Mutating a nanobody against a Sphingomonadales DUF4440 protein

The surface this nanobody covered on its target, a DUF4440 domain-containing protein from Sphingomonadales, was made of beta strands, a flanking helix and nearby loops. It mixed hydrophobic side chains with histidines and glutamates.

Target sequence: MITALALLIAQSAAPAPAAIPPIETARETIAAQDSALFWAAFEGCDGDKVRRYLTDDFRMIHDVGGLVVESGDEFAQQIAQSCTDREEGGPQEGYLNRRLLVPGTRQVTPLGDWGVLERGGHTFHERRMRPAGTYDANDPGGPTWVQVGGARYIHVWRWMSEEGRFRLAESISVDHGAAPPYPPSLPEEGG

Starting nanobody: QVQLVESGGGLVQPGGSLRLSCAASGISGNILGMGWYRQAPGKQRELVARSRRGRPLEYADSVKGRFTISRDNDKSTVYLQMNSLKPEDTAVYYCNILIFRISRDEPETSWGQGTQVTVSS

Backbone model:
């Protein structure tokens, strides 16, 4: 006689997949995630935070460099190494950089229920100090931010239904060196 | 900031072999490619062999079947195995690296100082 009670052992609770949020909510979420990811990748310098925003198969493609990152692990590991290099005694001690969105340029478009496409412009900045020996009584020196680059970007955010969140799957950047002025030019000249 | 140190050059008889090494240090980014170029007196610098991310290995036609490029497991050292050397292979051999600096969103190229290879009887 076969016992039917053995069939009851297979019960386990798995989380239900989450539905992609409506586009209005997705736009707000992507704006926050893009800002948090790139803060962690640059000024905030935290490879573990960076990793959490990326798919395993993340790729970064640069119009000058081609395929420059091949996985989420590779990107996060390079950020973590950069963070270590900036510490006291490291080869880049004190290095600080910043990525900024060009205001008004972010656009988010649905990719069905699979994810969203984000487009925009961004600029890259480094903190600089006045060179030693360059005295100016009207400017005593100190840290300043210098724009060192800019580009238009395309980010593909995949909806990870098992996790209930977006992860970045593709980052494509184009028009390096030809990006619009940062911040955007005003429509009129004063004078 | 990236430093490239070539080694393994020297004087060798025709038909002989040499192995060049190039060790990179101070890397702050992803390595997009590493390779070897050469320049004989009075000639332009030419590609010998190159390993690029996501691309097949590249060789100059004049060295195919005789030279082999390879990289070590940590990918910061590139080698050029040169077999069946000919007098026309005489040149200064330069290591090259292409790096993508994520922190600046910018590719960067660096060169070594070169190592002399002389093939003569």
């Amino acid at each position: 006689m076969i016992t039917a009670l053995a069939l009851l052992i297979a019960q386990s609770a798995a989380p239900a997949p989450a539905a992609i949020p409506p586009i209005e909510t997705a736009r707000e979420t992507i704006a926050a995630q893009d800002s948090a990811l790139f803060w962690a990748a640059f000024e905030g310098c935290d490879g573990d935070k960076v990793r959490r925003y990326l798919t395993d198969d993340f790729r970064m493609i640069h119009d000058v460099g081609g395929l420059v990152v091949e996985s989420g692990d590779e990107f996060a590991q390079q950020i973590a190494q950069s963070c270590t290099d900036r510490e006291e005694g490291g080869p880049q001690e004190g290095y600080l950089n910043r990525r900024l969105l060009v205001p008004g340029t972010r656009q988010v478009t649905p990719l069905g229920d699979w994810g969203v496409l984000e487009r925009g412009g961004h600029t890259f900045h480094e903190r600089r100090m006045r060179p030693a020996g360059t005295y100016d009584a009207n400017d005593p020196g100190g840290p300043t931010w210098v724009q060192v680059g800019g580009a238009r970007y395309i980010h593909v955010w995949r909806w990870m239904s098992e996790e209930g969140r977006f992860r970045l799957a593709e980052s494509i950047s184009v028009d390096h060196g030809a990006a619009p002025p940062y911040p955007p030019s005003l429509p009129e000249e004063g004078g | 900031q990236v430093q490239l140190v070539e080694s393994g050059g020297g004087l060798v008889q025709p038909g002989g072999s040499l192995r060049l090494s190039c060790a990179a240090s101070g890397i702050s980014g992803n390595i997009l490619g590493m390779g070897w170029y050469r320049q004989a007196p009075g000639k332009q610098r030419e590609l010998v062999a190159r390993s690029r991310r996501g691309r097949p290995l590249e060789y100059a036609d004049s060295v195919k079947g005789r030279f082999t490029i390879s990289r070590d497991n940590d990918k910061s050292t590139v080698y050029l195995q040169m077999n069946s050397l000919k007098p026309e292979d005489t040149a200064v051999y330069y290591c090259n690296i292409l790096i993508f600096r994520i922190s600046r969103d910018e590719p960067e190229t660096s060169w070594g100082q070169g190592t002399q290879v002389t093939v003569s009887s």

Structures and outcomes here were all predicted in silico, and nothing was measured. Numbering runs sequentially along each chain rather than following an antibody scheme, and all mutations are in the binder.

At the start, the binder's CDR1 set Asn30 against target Glu74 and Gln78 on the helix, and Leu32 against target Gly65 and Val68. In CDR2, Arg53 formed salt bridges with target Glu70 and Glu74. CDR3 laid Phe100 on target Met60, His62 and Val68 and Ile102 against the helix, while its Arg104 paired with target Glu126 and its Asp105 hydrogen bonded to target His62 and His176.

N30S/R53K left the starting design the far better predicted binder. Ser30 still hydrogen bonded to the target's Val68 backbone and added a bond to Glu74, but it no longer packed against the helix, and CDR1's hydrogen bonds to target Gln78 disappeared. Lys53 kept the salt bridge to target Glu74 but not to Glu70. Serine may have been too small to cover the helix, though the mutations were not separated.

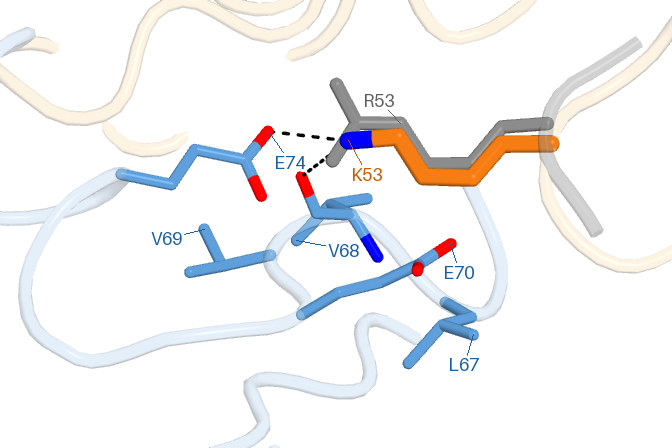
R53K, with the old side chain in gray, the new in orange, and target residues including Val68, Glu70 and Glu74 in blue. Only one of the repeated predictions is pictured each time, with dashes for its possible hydrogen bonds; a bond that most other predictions lack is treated as absent in the text.

With L32S/D105S/P107N, the modelled hold on the target loosened greatly. Ser32 and Asn107 only grazed the area around target Gly65, where leucine and proline had packed. Ser105 lay against target His176 but lost the aspartate's hydrogen bonds and its contact with target Phe124, and the whole binder shifted. Small polar groups probably made poor cover for the target's Val64 and Val68.

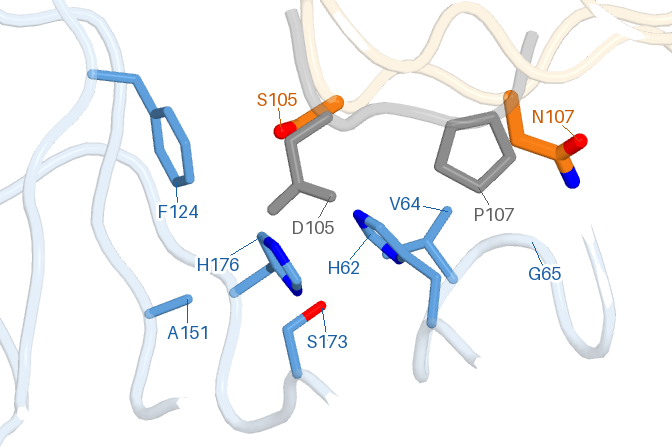
D105S/P107N beside target His62, Val64, Gly65, Phe124 and His176.

The mutant bearing R53I/R101W/S103F was predicted to fall far short of the start. Isoleucine removed the charge facing target Glu70 and Glu74, while large aromatics replaced binder Arg101, which had no regular partner, and Ser103, whose backbone had bonded to target Asn97. The mutant could not be placed reliably, so its contacts were unknown.

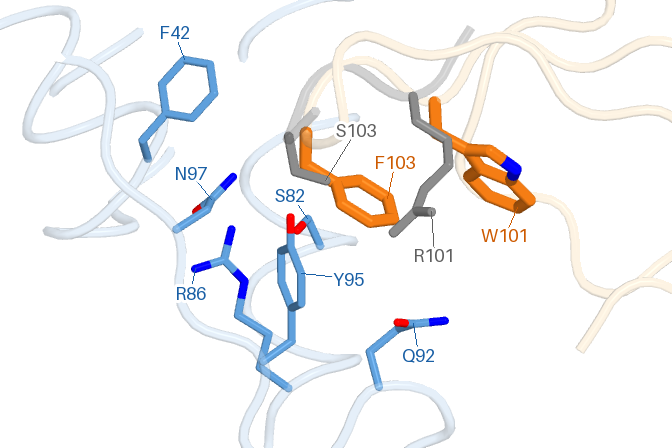
R101W/S103F with target Phe42, Gln92, Tyr95 and Asn97.

Once N30I/P107V went in, the start was outperformed in the prediction. Ile30 kept the packing on target Glu74 and Gln78 without the asparagine's hydrogen bonds, suggesting that covering this part of the helix mattered more than bonding to it. Val107 retained target Val64 and Gly65 and also reached His62. Elsewhere, binder Phe100 picked up target Val69, and binder Arg104 picked up target Val148. This mutant became the current lead.

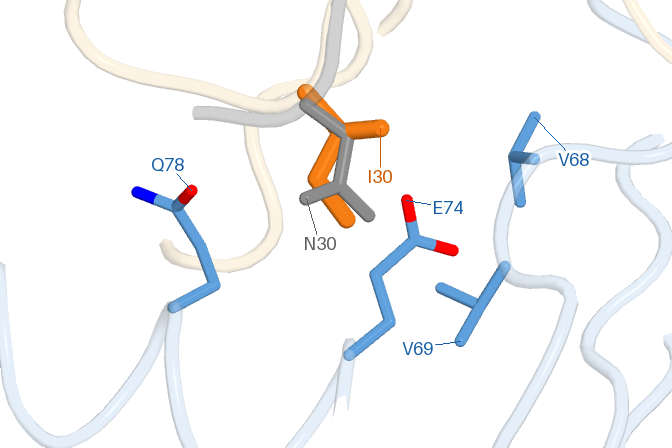
N30I next to target Val68, Val69, Glu74 and Gln78.

S28R/R53E/S103G loosened the computed hold relative to the current lead. Arg28 made a new hydrogen bond to target Gln92, but Glu53 gave up the arginine's salt bridge to target Glu74 and its bond to the Val68 backbone. Gly103 merely brushed target Tyr95, where serine had rested. Placing an acid beside the target's glutamates was a likely cost.

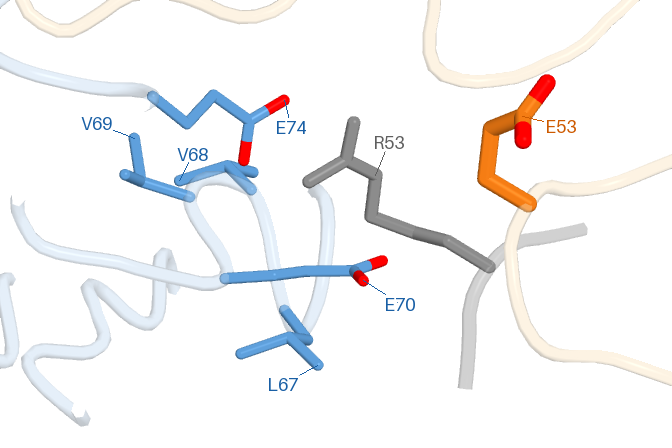
R53E near target Val68, Glu70 and Glu74.

The binder carrying S28G/G29L/R53G underperformed the current lead in the model. Gly28 made no lasting contact, and Leu29 hardly reached target Gln78, much like the residues they replaced. Gly53 lost everything arginine had done at target Val68, Glu70 and Glu74. New packing of binder Ile27 on target Pro91 and Gln92 apparently could not compensate.

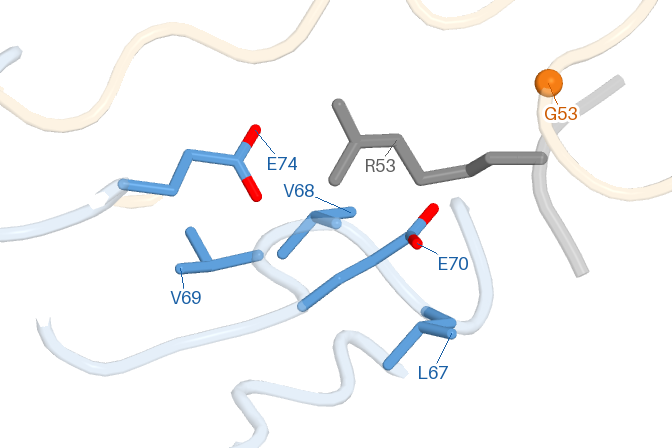
R53G with target Leu67, Val68, Glu70 and Glu74.

Against S28G/F100I/S103V, the current lead remained much the better predicted binder. Ile100 kept target His62 and Val68 but lost Met60 and Val69, Val103 moved from target Tyr95 to Ser82, and position 28 stayed out of contact. The binder also shifted, its Ile102 leaving target Gln78 and Ile79. A branched side chain plausibly could not span the strands as a flat ring had.

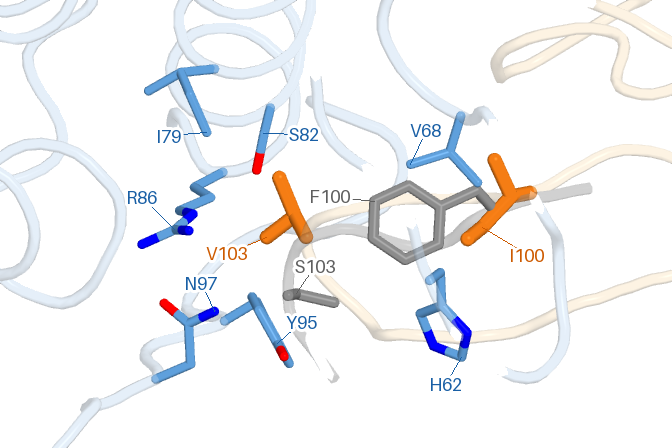
F100I/S103V among target His62, Val68, Ser82 and Tyr95.

With S28L/L32V/D105E, the predicted hold tightened. Leu28 packed against target Pro91 and Gln92, where serine had contributed nothing steady. Val32 stayed on target Val68, and Glu105 preserved the aspartate's hydrogen bonds to target His62, Ser173 and His176 and its packing on Phe124. The leucine's extra surface was the most visible gain, but was not tested alone. All three mutations were carried forward.

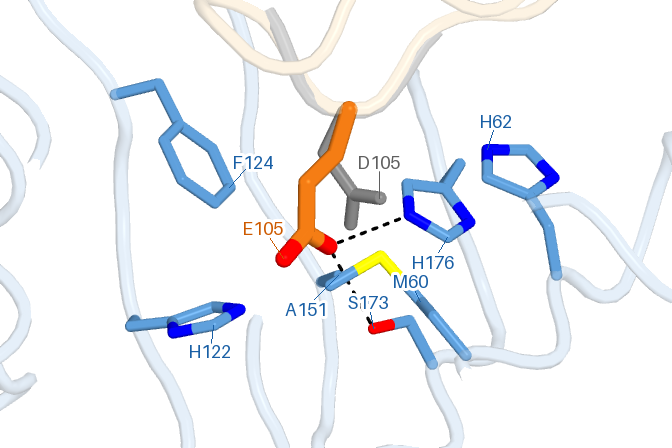
D105E among target His62, Phe124, Ser173 and His176.

The mutant with L28I/I30L/E105S was predicted to perform about like the current lead and was not kept. Ile28 touched target Gln92 but not Pro91, and Leu30 covered the same helix residues as isoleucine. Ser105 lost the bond to target Ser173, yet still bonded to His62 and His176 and lay on Phe124. A negative charge therefore seemed dispensable here, provided polar contacts survived.

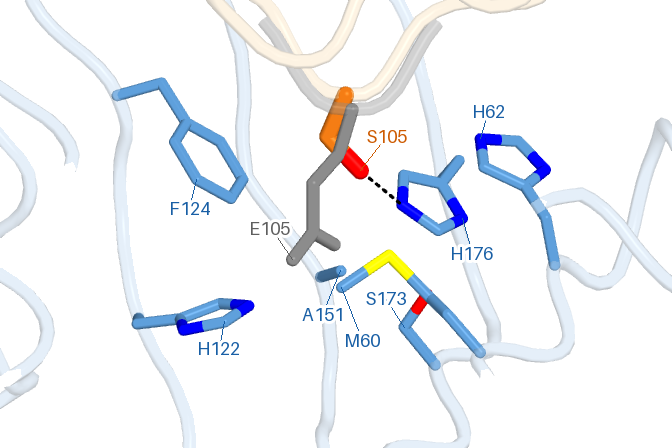
E105S with target His62, Phe124, Ser173 and His176.

When F100Y/S103T went in, the current lead was roughly matched in predicted binding, and it stayed in place. Tyr100 covered target Met60, His62, Val68 and Val69 just as phenylalanine had, consistent with the ring being the useful part. Thr103 lost the serine's hydrogen bond to target Tyr95 but kept the packing there and the backbone bond to target Asn97.

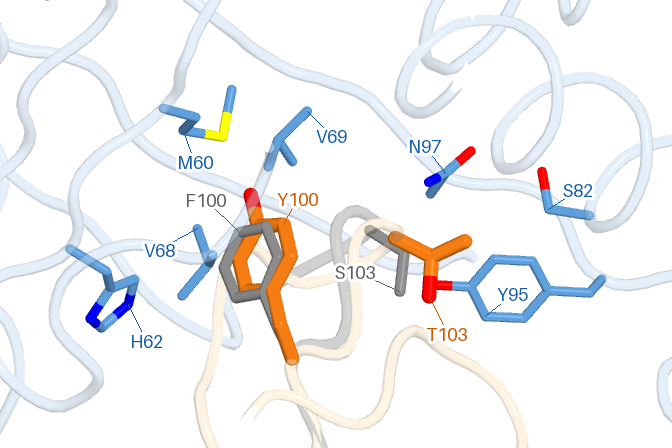
F100Y/S103T beside target Met60, His62, Val68, Tyr95 and Asn97.

V32F/R53K/I99V tightened the modelled hold. Phe32 extended across target Gly65 as well as Val68, and a glycine, having no side chain, can leave room for a ring to lie close. Lys53 kept the salt bridges to target Glu70 and Glu74 and added packing on Val68, so lysine could serve here despite the earlier N30S/R53K result. Position 99 had no stable target contact before or after. This mutant became the current lead.

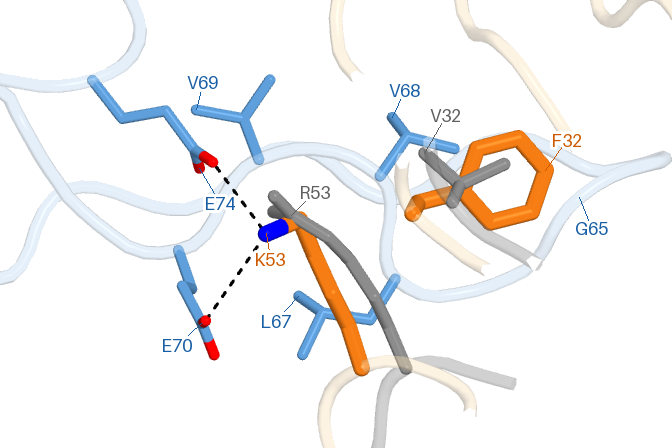
V32F/R53K alongside target Gly65, Val68, Glu70 and Glu74.

The binder bearing F32M/S103I/E105M fell far below the current lead in predicted binding. Met32 lost target Gly65, and Ile103 traded the hydrogen bond to target Tyr95 for a backbone bond to Asn97. Met105 reached target Phe42, Met60 and Phe75 but abandoned Ser173 and His176, while binder Lys53 lost its packing. The added hydrophobic contact apparently did not repay those losses.

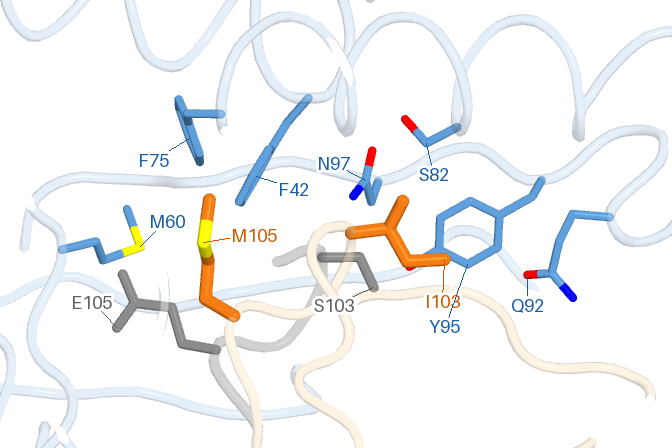
S103I/E105M with target Phe42, Met60, Phe75, Tyr95 and Asn97.

G54Y/S103P/R104K left the current lead the better predicted binder by a wide margin. Before the change, binder Gly54 had skimmed target Leu67, Ser103 had bonded to target Tyr95, and Arg104 had engaged target Glu126 and Val148. No dependable arrangement emerged for the mutant, so contacts could not explain the result. Proline may have distorted CDR3, or tyrosine may have crowded CDR2.

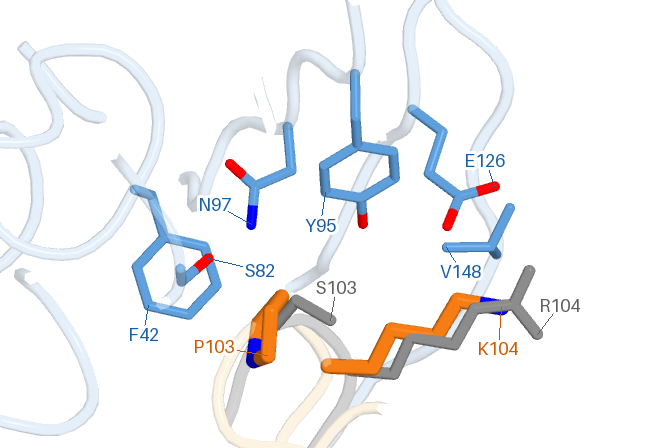
S103P/R104K near target Tyr95, Asn97, Glu126 and Val148.

With I30V/G54L/I102N, the expected hold weakened sharply. Val30 kept the helix contacts, and Leu54 gained packing on target Leu67. Asn102 bonded to the backbone of target Ala41 and lost Gln78, while remaining among the target's Phe42, Phe75 and Ile79. Burying an amide in such greasy surroundings costs it its bonds to water, which could explain a large drop with so little contact lost.

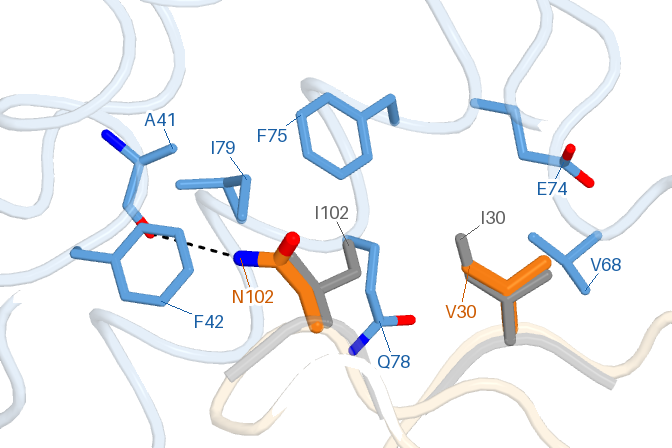
I30V/I102N among target Ala41, Phe42, Glu74, Phe75, Gln78 and Ile79.

The mutant carrying K53Y/F100Q was computed to underperform the current lead badly. It removed the charge that had paired with target Glu70 and Glu74, along with the ring that had covered the target's Met60, His62, Val68 and Val69. Its position on the target was too uncertain to read contacts from, and either loss could have been responsible.

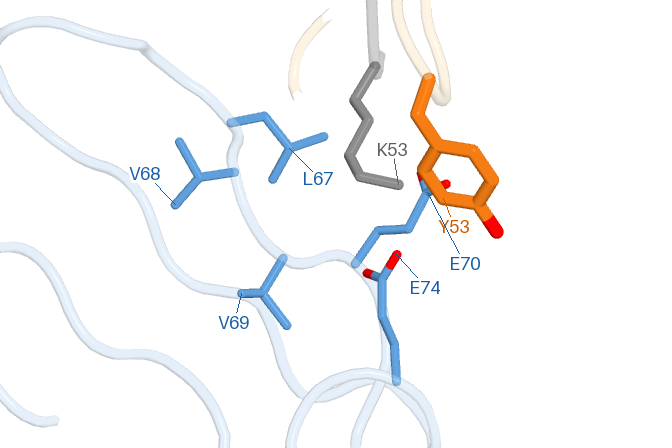
K53Y, with the mutant laid onto the earlier design's pose, near target Leu67, Glu70 and Glu74.

After F32E/F100L/E105V, the current lead was still by far the stronger predicted binder. Glu32 left target Gly65 and Val68, Leu100 retained only target Val68, and Val105 scarcely met target His176, with the glutamate's hydrogen bonds gone. Binder Lys53 also lost its salt bridge to target Glu70. The chemistry looked mismatched, with a charge offered to a nonpolar patch and a hydrocarbon to a polar one.

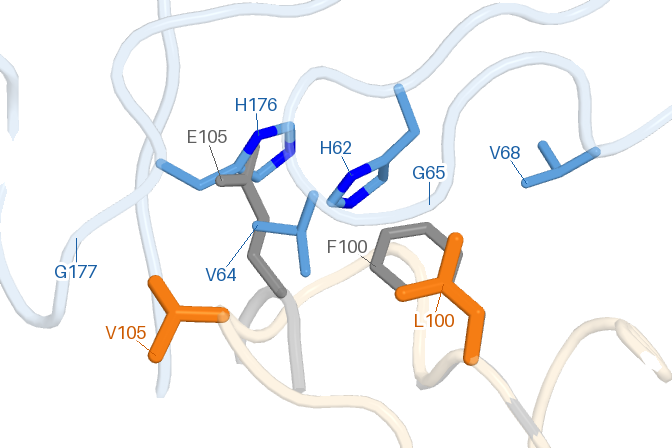
F100L/E105V, with the old binder laid onto the new pose, near target His62, Val68 and His176.

With L28G/F32L/E105D, the predicted hold loosened. Gly28 gave up target Gln92, Leu32 kept target Val68 but not Gly65, and binder Lys53 came off target Leu67. Asp105 reproduced the glutamate's hydrogen bonds, so the reduced CDR1 packing seemed the likelier cause.

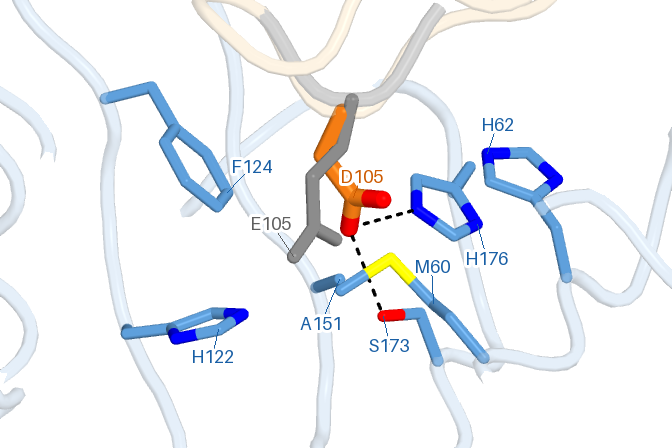
E105D beside target His62, Phe124, Ser173 and His176.

The binder bearing S103V/E105L/V107P underperformed the current lead in the prediction. Like methionine earlier, Leu105 settled against target Phe42, Met60 and Phe75 at the expense of the bonds to Ser173 and His176. Val103 swapped the hydrogen bond to target Tyr95 for a backbone bond to Asn97. Pro107 added target Gly65, but binder Phe100 lost target His62. This again suggested that position 105 was better kept polar.

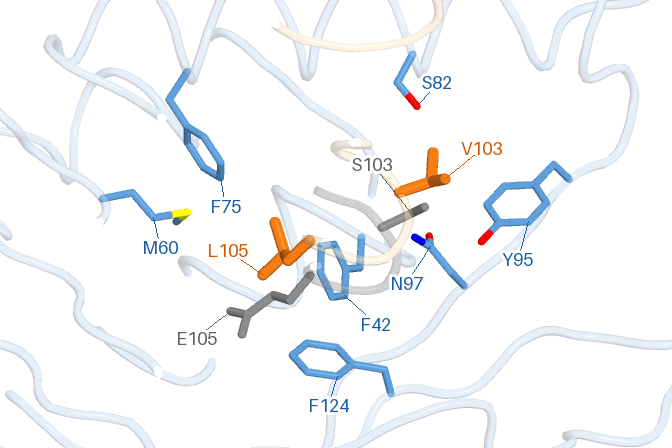
S103V/E105L among target Phe42, Met60, Phe75, Tyr95 and Phe124.

The best design overall was therefore the one reached with V32F/R53K/I99V. It differed from the start by S28L/N30I/L32F/R53K/I99V/D105E/P107V and was predicted to bind far better, with a confidently modelled interface.

Final nanobody: QVQLVESGGGLVQPGGSLRLSCAASGILGIIFGMGWYRQAPGKQRELVARSRKGRPLEYADSVKGRFTISRDNDKSTVYLQMNSLKPEDTAVYYCNILVFRISREEVETSWGQGTQVTVSS

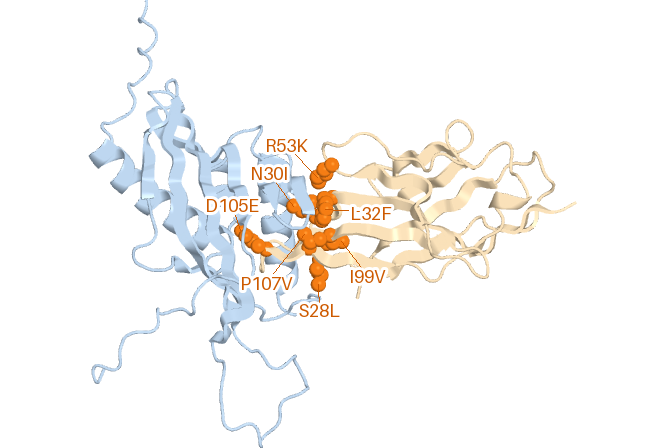
The final complex, with the target in pale blue, the binder in pale orange and the side chains that differ from the start as orange spheres.

Because mutations always came in groups, the preferences at single positions were inferences. In the binder's CDR3, the predictions favored an aromatic ring at 100, Phe or Tyr, over target Met60, His62, Val68 and Val69, and a hydrophobic Ile102 against target Phe42, Phe75 and Ile79. They favored a hydrogen-bonding side chain at 105, such as Glu, facing target Ser173 and His176. Small, polar Ser or Thr suited 103, and the best design also had Arg104 paired with target Glu126 and Val107 on target His62 and Val64.

In the other loops, the predictions favored Lys or Arg at 53 beside target Glu70 and Glu74, plus nonpolar cover from CDR1: Leu28 on target Gln92, Ile or Leu at 30 on the helix, and Phe32 over target Gly65 and Val68. They argued against removing or reversing the charge at 53, losing the ring at 100, putting polar residues at 32 or 102, and making 105 hydrophobic, even where that added packing.